Side-chain swaps in a minibinder against a Marinagarivorans STAS domain protein

The target was a STAS domain-containing protein from Marinagarivorans, and the sequence used may represent a single domain of it.

Target sequence: MKLESTLTNGTRHITLVGDFDAEGALTARDKIESFCADNEAQIVNIDMTHVPFLDSSGIGALVYLFKRLKASNCKMELSGVAGQPAELMKLLRVNQAITINWGDDNLQGLAV

The binder was a 71-residue miniprotein that faced the target with three helices.

Starting binder sequence: SFAEVYSEENVVRLIRRFGRLVEKESGYSGKDTADFFIDIFKEMLRKGESDEDLFQFVNVLKRLIPEILNN

Folding the sequences together gives this model.
Amino acid sequence: MKLESTLTNGTRHITLVGDFDAEGALTARDKIESFCADNEAQIVNIDMTHVPFLDSSGIGALVYLFKRLKASNCKMELSGVAGQPAELMKLLRVNQAITINWGDDNLQGLAV
Amino acid sequence: SFAEVYSEENVVRLIRRFGRLVEKESGYSGKDTADFFIDIFKEMLRKGESDEDLFQFVNVLKRLIPEILNN
């Protein structure tokens, strides 16, 4: 998994690219924690447009980050969530607790 | 019906088992994961979600725990 981050108008935009599995969850944890250590962001948006797969490890990472950001008075939101990750999150009702802006299913890796 | 198959306590136990799986595989807190989904499940019950939606929630949790699927 690859991560990039930009900060614009109090929102930190983090773009994830690749599978959100055990290895990806480990990579995401360390980098997102480092980006969120400062006080400049009021919102952390995690762009999952290029994340075609999510498993239990990825869910654990998202819950951890949600709790960490909430404790720092920082709102976590997800964007571009589509395909298998969106199906899984809807069935588990993650959108009841975390703000999710669903992505376009035509842009996910559905055209394998 | 959902209540004929699952008690609230049984679902909470399943969610905690999922939390332990998350911690075993990723190192992320199983307790934090379990508490997050217990709160979601309790809200579903409070809102009067349909039996179908409650079954879907539990069935997805089971699919994420390979020991249950292999039994």

The site on the target was mostly helical. Ala25 and Arg29 lay beside a helix running from Ser56 to Arg68, next to a hydrophobic patch formed by Leu88, Leu91, Leu92 and Val94 and bordered by Arg93. All structures were computed, so every effect on binding described here is a prediction, not a measurement. Each step was compared with the reference, the best design up to that point.

(1) I40V shortened an isoleucine in binder helix 2 that lay against the target's Arg93. Predicted binding was essentially unchanged, and the swap was not kept. Valine still met Arg93 and formed a backbone hydrogen bond to the target's Gln96, which binder Glu43 also reached. The lost methyl group appeared dispensable.

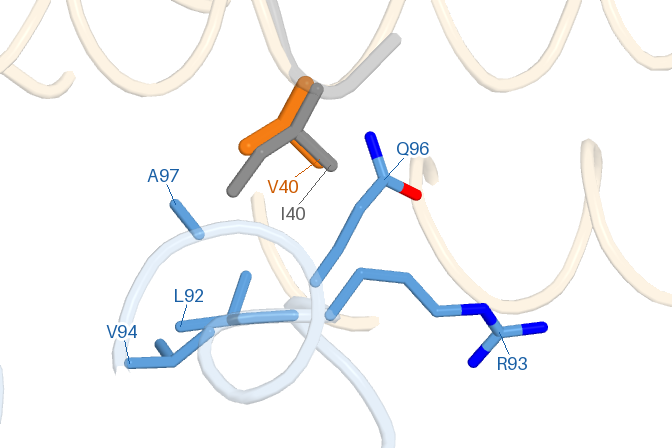
I40V near target Arg93, Gln96 and Ala97, with the old side chain gray, the new one orange and target residues blue. In every panel, a dashed line is a polar contact in that particular model; the text follows the consensus of the predictions, so the two can differ.

(2) V60E replaced a helix 3 valine that rested on the target's Leu91 and Leu92. The swap was predicted to strengthen binding, and the variant became the reference. Glutamate retained both leucines and reached the target's Leu88, while binder Asp53 settled against target Arg93. The longer side chain may have covered more of the patch, although these contacts suggested no role for its charge.

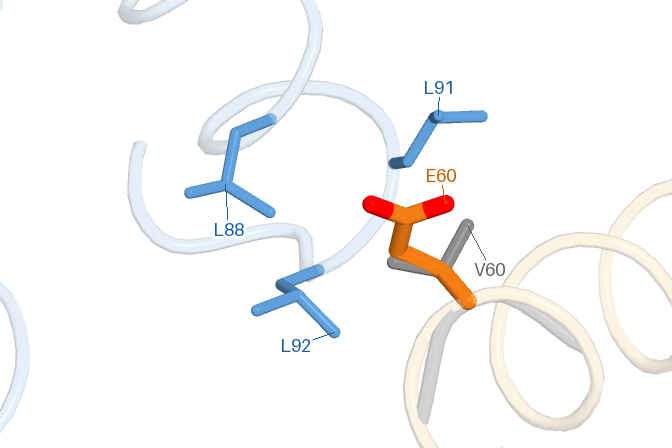
V60E beside target Leu88, Leu91 and Leu92.

(3) V22L+E49D+L61A altered a helix 1 valine touching the target's Ser56, a loop glutamate paired with its Arg93, and a helix 3 leucine on its Leu92. The variant ranked lower and was discarded. Binder Leu22 added target Gly60 and Asp49 kept the salt bridge, but Ala61 only grazed Leu92, and binder Asp53 lost its packing against Arg93. Thinner coverage of Leu92 was a plausible cause, though no swap was tested alone.

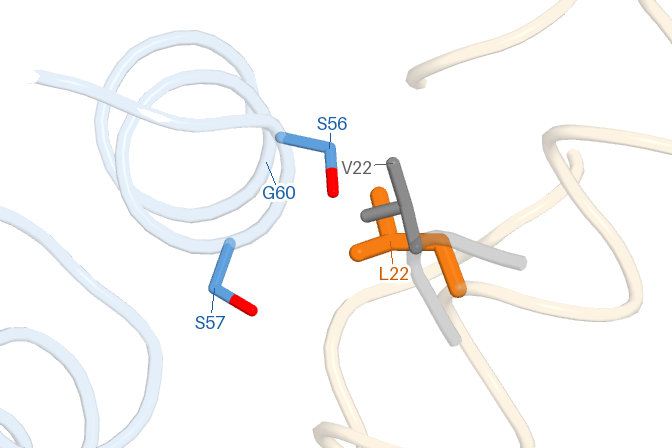
V22L with target Ser56, Ser57 and Gly60.

(4) E67K reversed the charge of a helix 3 residue that had no lasting contact with the target. The ranking hardly moved, and the reference stood. Lysine found no steady partner either, which probably explained the indifference.

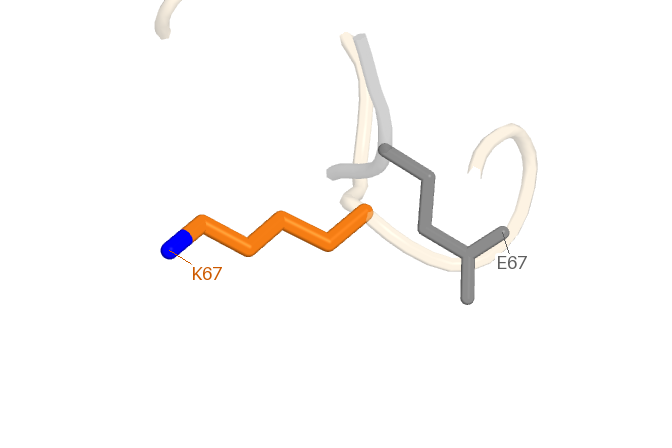
E67K, with no target residue close enough to be drawn.

(5) E25A+D32Y+F57I changed one residue in each binder helix. Glu25 had hydrogen-bonded to the target's Ser56, Asp32 had formed a salt bridge with its Lys67, and Phe57 had leaned on its Leu92. The combination was predicted to stabilize the complex and was carried forward as the reference. Ala25 of the binder merely brushed target Ala22 and Ser57, but Tyr32 spread across target Tyr64, Lys67 and Arg68, and Ile57 met both Leu92 and Arg93. Binder Phe36, Leu64 and Ile68 also gained contacts with target Lys67, Leu92 and Ser56, respectively. Aromatic rings can lie along the aliphatic stems of lysine and arginine, and broader packing may have outweighed the two lost polar bonds. The gain could not be assigned to any one swap.

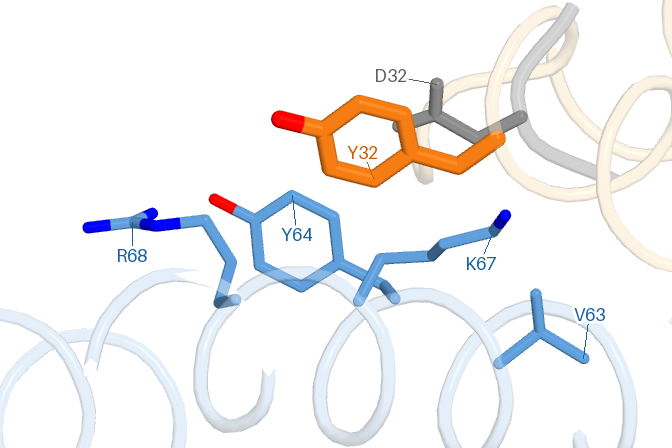
D32Y among target Val63, Tyr64, Lys67 and Arg68.

(6) F36L removed a helix 2 ring that contacted the target's Val63, Phe66, Lys67, Val94, Ala97 and Ile98. The variant ranked level with the reference and was not adopted. Leucine lost Val94 and Ile98 but held the others, suggesting that a smaller hydrophobic group could fill this pocket adequately.

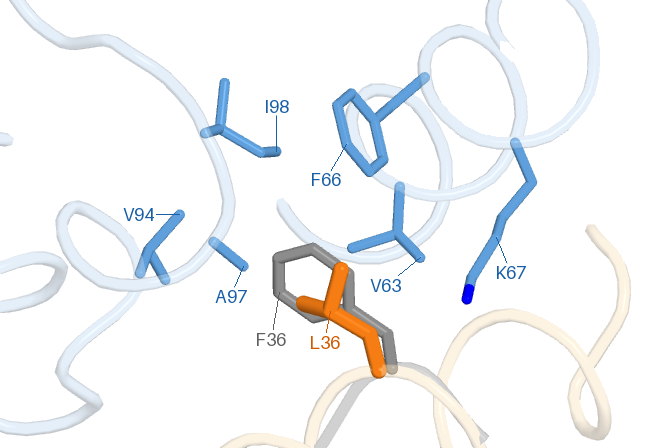
F36L with target Val63, Phe66, Lys67, Val94, Ala97 and Ile98.

(7) D53E+Q56R+L61K affected three helix 3 residues, which had respectively paired with the target's Arg93, touched its Leu91 and touched its Leu92. The variant was predicted to bind far worse and was dropped. It could not be placed reliably, so its contacts were unknown. A lysine against leucine, or added positive charge near Arg93, might have been responsible.

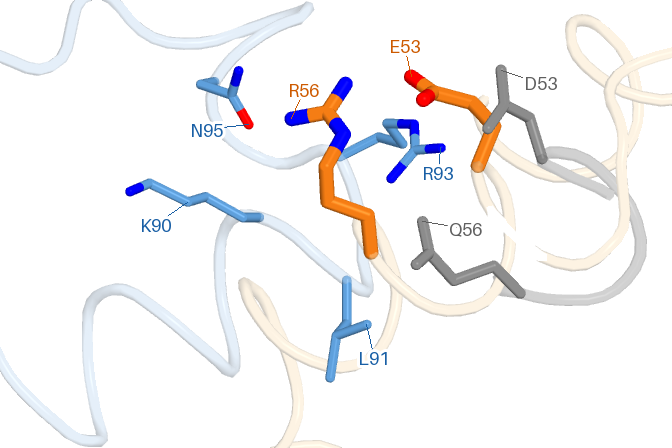
Q56R and D53E laid onto the earlier design's pose, near target Lys90, Leu91, Arg93 and Asn95.

(8) Y28M+F36Y+M44Q exchanged the binder's loop tyrosine, the pocket-filling Phe36 and a methionine lying on target Arg93. The tyrosine had hydrogen-bonded to the backbone of target Ala25 and nestled among that residue, Arg29, Gly60, Ala61 and Tyr64. A large drop in affinity was expected, and the reference was retained. No dependable binding mode emerged. Losing the loop's ring or burying a hydroxyl at position 36 could each have contributed.

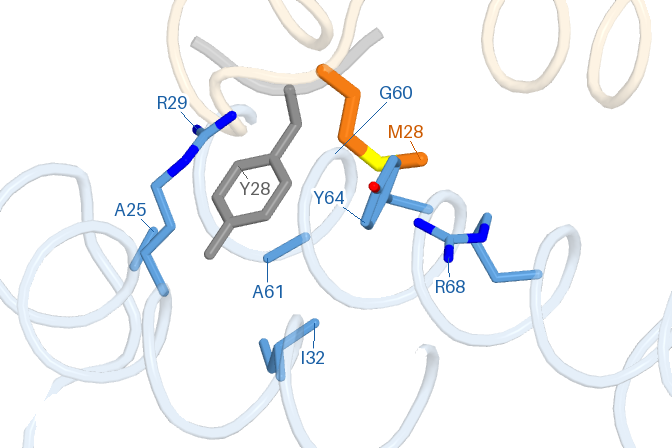
Y28M laid onto the earlier design's pose, near target Ala25, Arg29, Gly60, Ala61 and Tyr64.

(9) F36M+F37Y+L64F involved binder Phe36 in its pocket, Phe37 on the target's Ile59, Leu92 and Val94, and Leu64 on its Leu88 and Leu92. The swaps were predicted to destabilize the complex severely and were rejected. Met36 kept only target Val63 and Ala97. Tyr37 hydrogen-bonded to the Leu92 backbone but left Ile59 and Val94, while Phe64 added target Ser56. Binder Tyr28, Ile40 and Gln56 also lost contacts. New contacts, including one from binder Ser29 to target Tyr64, apparently could not offset the looser hydrophobic center.

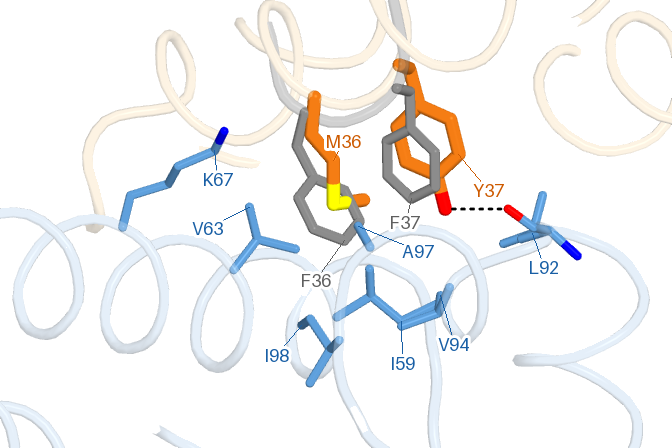
F36M and F37Y near target Ile59, Val63, Leu92, Val94 and Ala97.

(10) Q56A truncated the helix 3 glutamine that lay on the target's Leu91. No real difference in binding was predicted, so glutamine stayed. Alanine made no persistent contact, implying that the original one had contributed little.

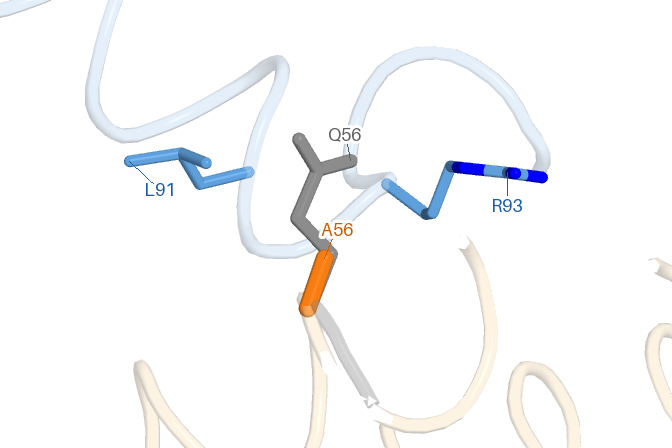
Q56A near target Leu91 and Arg93.

(11) E60V restored the starting valine in place of the glutamate that spanned target Leu88, Leu91 and Leu92. The two versions ranked about equally, and glutamate was retained. Valine gave up Leu88. The advantage seen in step 2 was thus not evident after the swaps of step 5, and the contacts did not explain why.

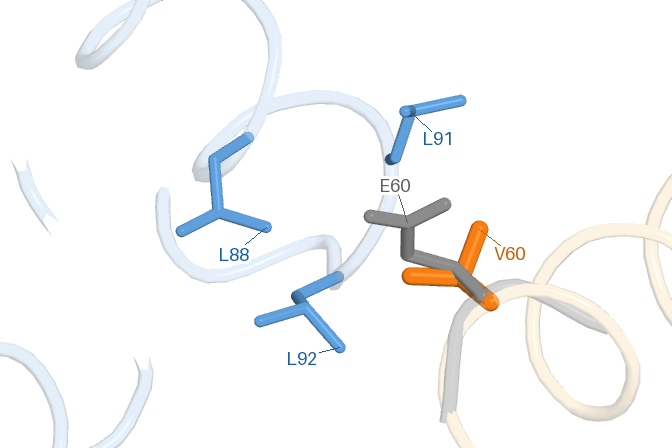
E60V beside target Leu88, Leu91 and Leu92.

(12) Y28F removed the hydroxyl from the loop tyrosine, which was bonded to the target's Ala25 backbone and wedged between its Arg29 and Tyr64. Expected affinity remained much the same, as did the reference. Phenylalanine lost the hydrogen bond but preserved the packing and added target Ile32. The ring therefore seemed to matter more than the hydroxyl.

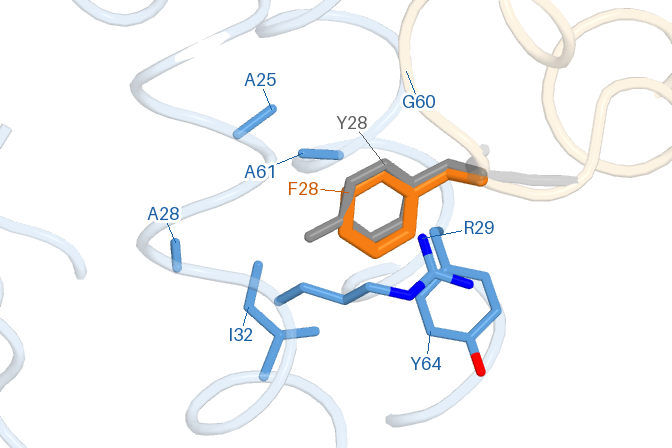
Y28F among target Ala25, Arg29, Ile32, Gly60, Ala61 and Tyr64.

(13) F36D+Q56R+I57M replaced the binder's pocket phenylalanine, its glutamine on target Leu91 and its isoleucine on target Leu92 and Arg93. The variant ranked far lower and was set aside. Modeling gave no trustworthy arrangement of the two chains. Burying a carboxylate in a largely nonpolar pocket was a likely penalty, although Q56R, shared with step 7, could not be excluded.

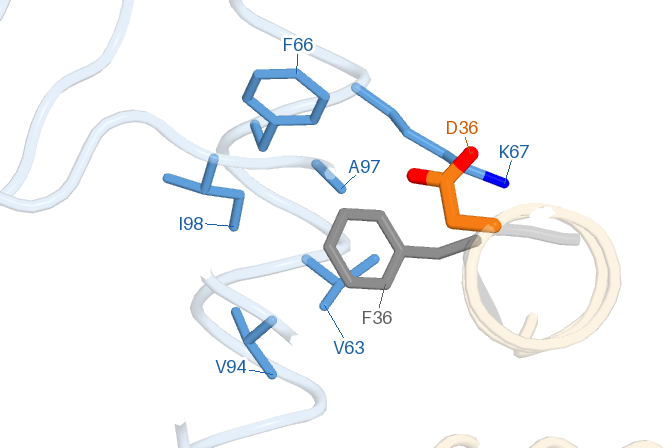
F36D with target Val63, Phe66, Lys67, Val94, Ala97 and Ile98.

(14) V22H+M44T+E60F changed binder residues that touched, in order, the target's Ser56, its Arg93 and its three clustered leucines. Together they were predicted to weaken binding greatly, and none was kept. The binder's position became uncertain, leaving no contacts to interpret. Rigid rings at positions 22 and 60 may have crowded the interface.

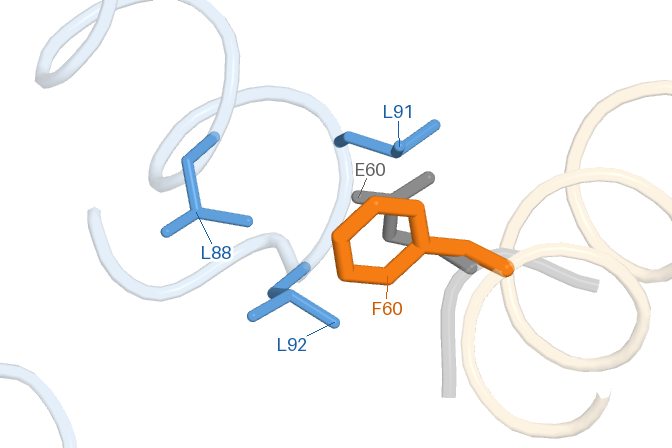
E60F beside target Leu88, Leu91 and Leu92.

(15) M44Y substituted the helix 2 methionine that rested on the target's Arg93. This swap was expected to reduce affinity, and methionine remained. Tyrosine hydrogen-bonded to Arg93 and reached target Gln96, but binder Ile40 lost its backbone bond to Gln96 and binder Ile57 came away from target Leu92. The bulkier ring seemed to gain its contacts at its neighbors' expense.

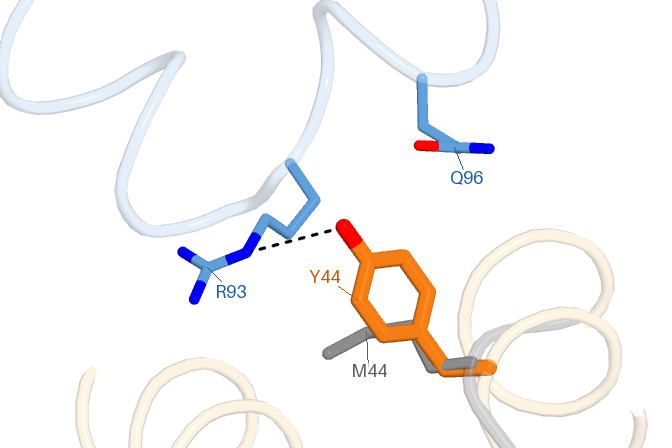
M44Y next to target Arg93 and Gln96.

(16) Y28I+F37Y+Q56I altered the loop tyrosine between target Arg29 and Tyr64, the phenylalanine on target Ile59, Leu92 and Val94, and the glutamine on target Leu91. The variant was predicted to bind worse and was not pursued. Ile28 gained target Leu26 but lost Gly60 and the Ala25 hydrogen bond, and Ile56 scarcely reached Leu91. As in step 9, Tyr37 bonded to the Leu92 backbone while leaving Ile59 and Val94. Binder Gly27 and Ile40 lost backbone bonds, and Phe36 lost target Val94. The repeated pattern suggested that a hydroxyl displaced ring 37, though that swap was never isolated.

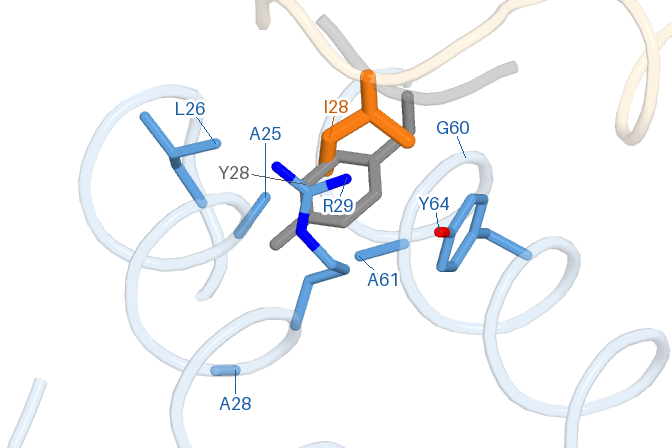
Y28I among target Ala25, Leu26, Arg29, Ala61 and Tyr64.

(17) Y28L+I40W+E43N replaced the same loop tyrosine, an isoleucine contacting target Arg93, Gln96 and Ala97, and a glutamate that just reached Gln96. The result ranked far below the reference, which was kept. No credible complex was obtained. Leucine may have fitted the tyrosine's niche poorly, or tryptophan may have been too large for position 40.

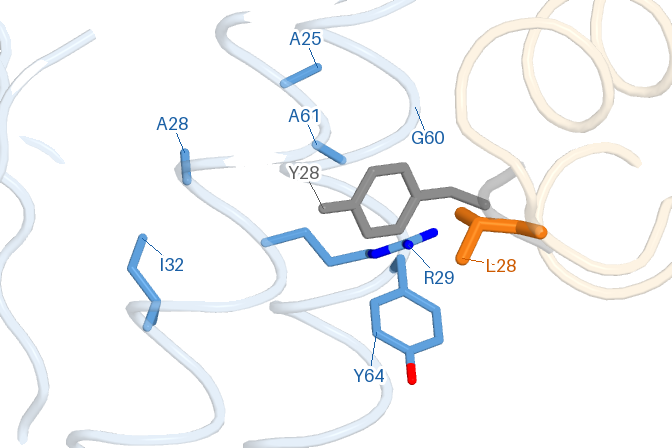
Y28L among target Ala25, Arg29, Ile32, Gly60, Ala61 and Tyr64.

(18) N71R changed the binder's C-terminal asparagine, which only skimmed the target's Asp55. The effect on predicted binding was negligible, and the swap was left out. Arginine formed a salt bridge with Asp55, but an ion pair at a chain end, probably mobile and exposed to water, may have offered little.

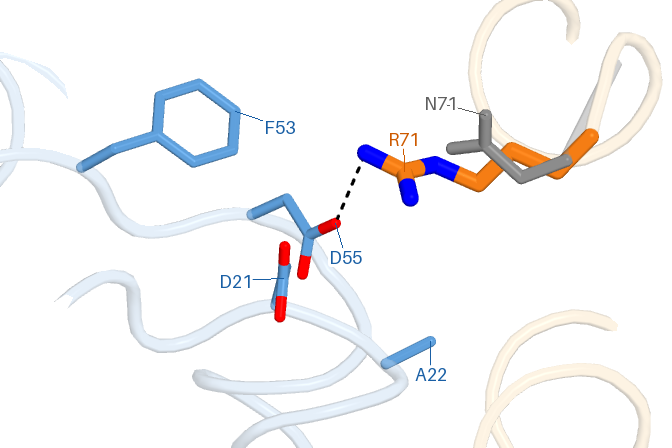
N71R near target Asp21, Ala22, Phe53 and Asp55.

(19) V22I enlarged the helix 1 valine lying against the target's Ser56. The variant ranked alongside the reference and did not replace it. Isoleucine still touched only Ser56, so its extra methyl group apparently found nothing new to cover.

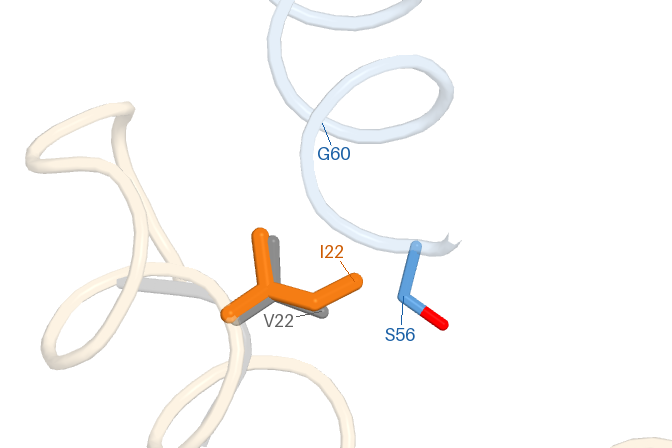
V22I beside target Ser56 and Gly60.

The best design overall came from step 5 and carried E25A+D32Y+F57I+V60E. It was predicted to bind far better than the starting design, with a reliably modeled interface.

Final binder sequence: SFAEVYSEENVVRLIRRFGRLVEKASGYSGKYTADFFIDIFKEMLRKGESDEDLFQIVNELKRLIPEILNN

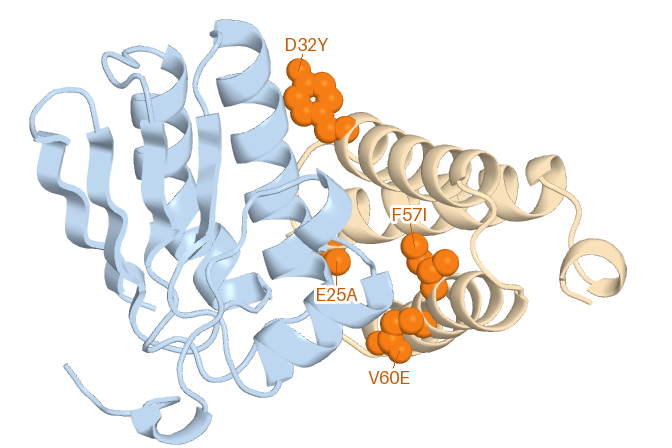
The whole final complex, with the target pale blue, the binder pale orange and side chains that differ from the start as orange spheres.

For this target, the predictions favored broad hydrophobic coverage. Binder position 28 suited tyrosine or phenylalanine between target Arg29 and Tyr64, position 36 suited phenylalanine or leucine in the pocket by target Val63 and Phe66, and position 37 suited phenylalanine against target Ile59, Leu92 and Val94. Binder Ile57, Leu61 and Leu64 covered target Leu92, with glutamate or valine acceptable at position 60. Tyrosine at binder position 32 belonged to a favored combination. Around target Arg93, the models supported isoleucine or valine at binder position 40, methionine at 44 and the salt bridge from Asp53. Binder positions 22, 56, 67 and 71 tolerated the single swaps tried.

The predictions argued against tyrosine at binder position 44 and, less firmly because the swaps came in groups, against nonaromatic residues at 28, polar groups at 36 or 37, a small or charged residue at 61, arginine at 56, and large rings at 40 or 60. An added hydrogen bond or salt bridge did not by itself improve predicted binding, and variants that gained one while losing hydrophobic packing ranked lower.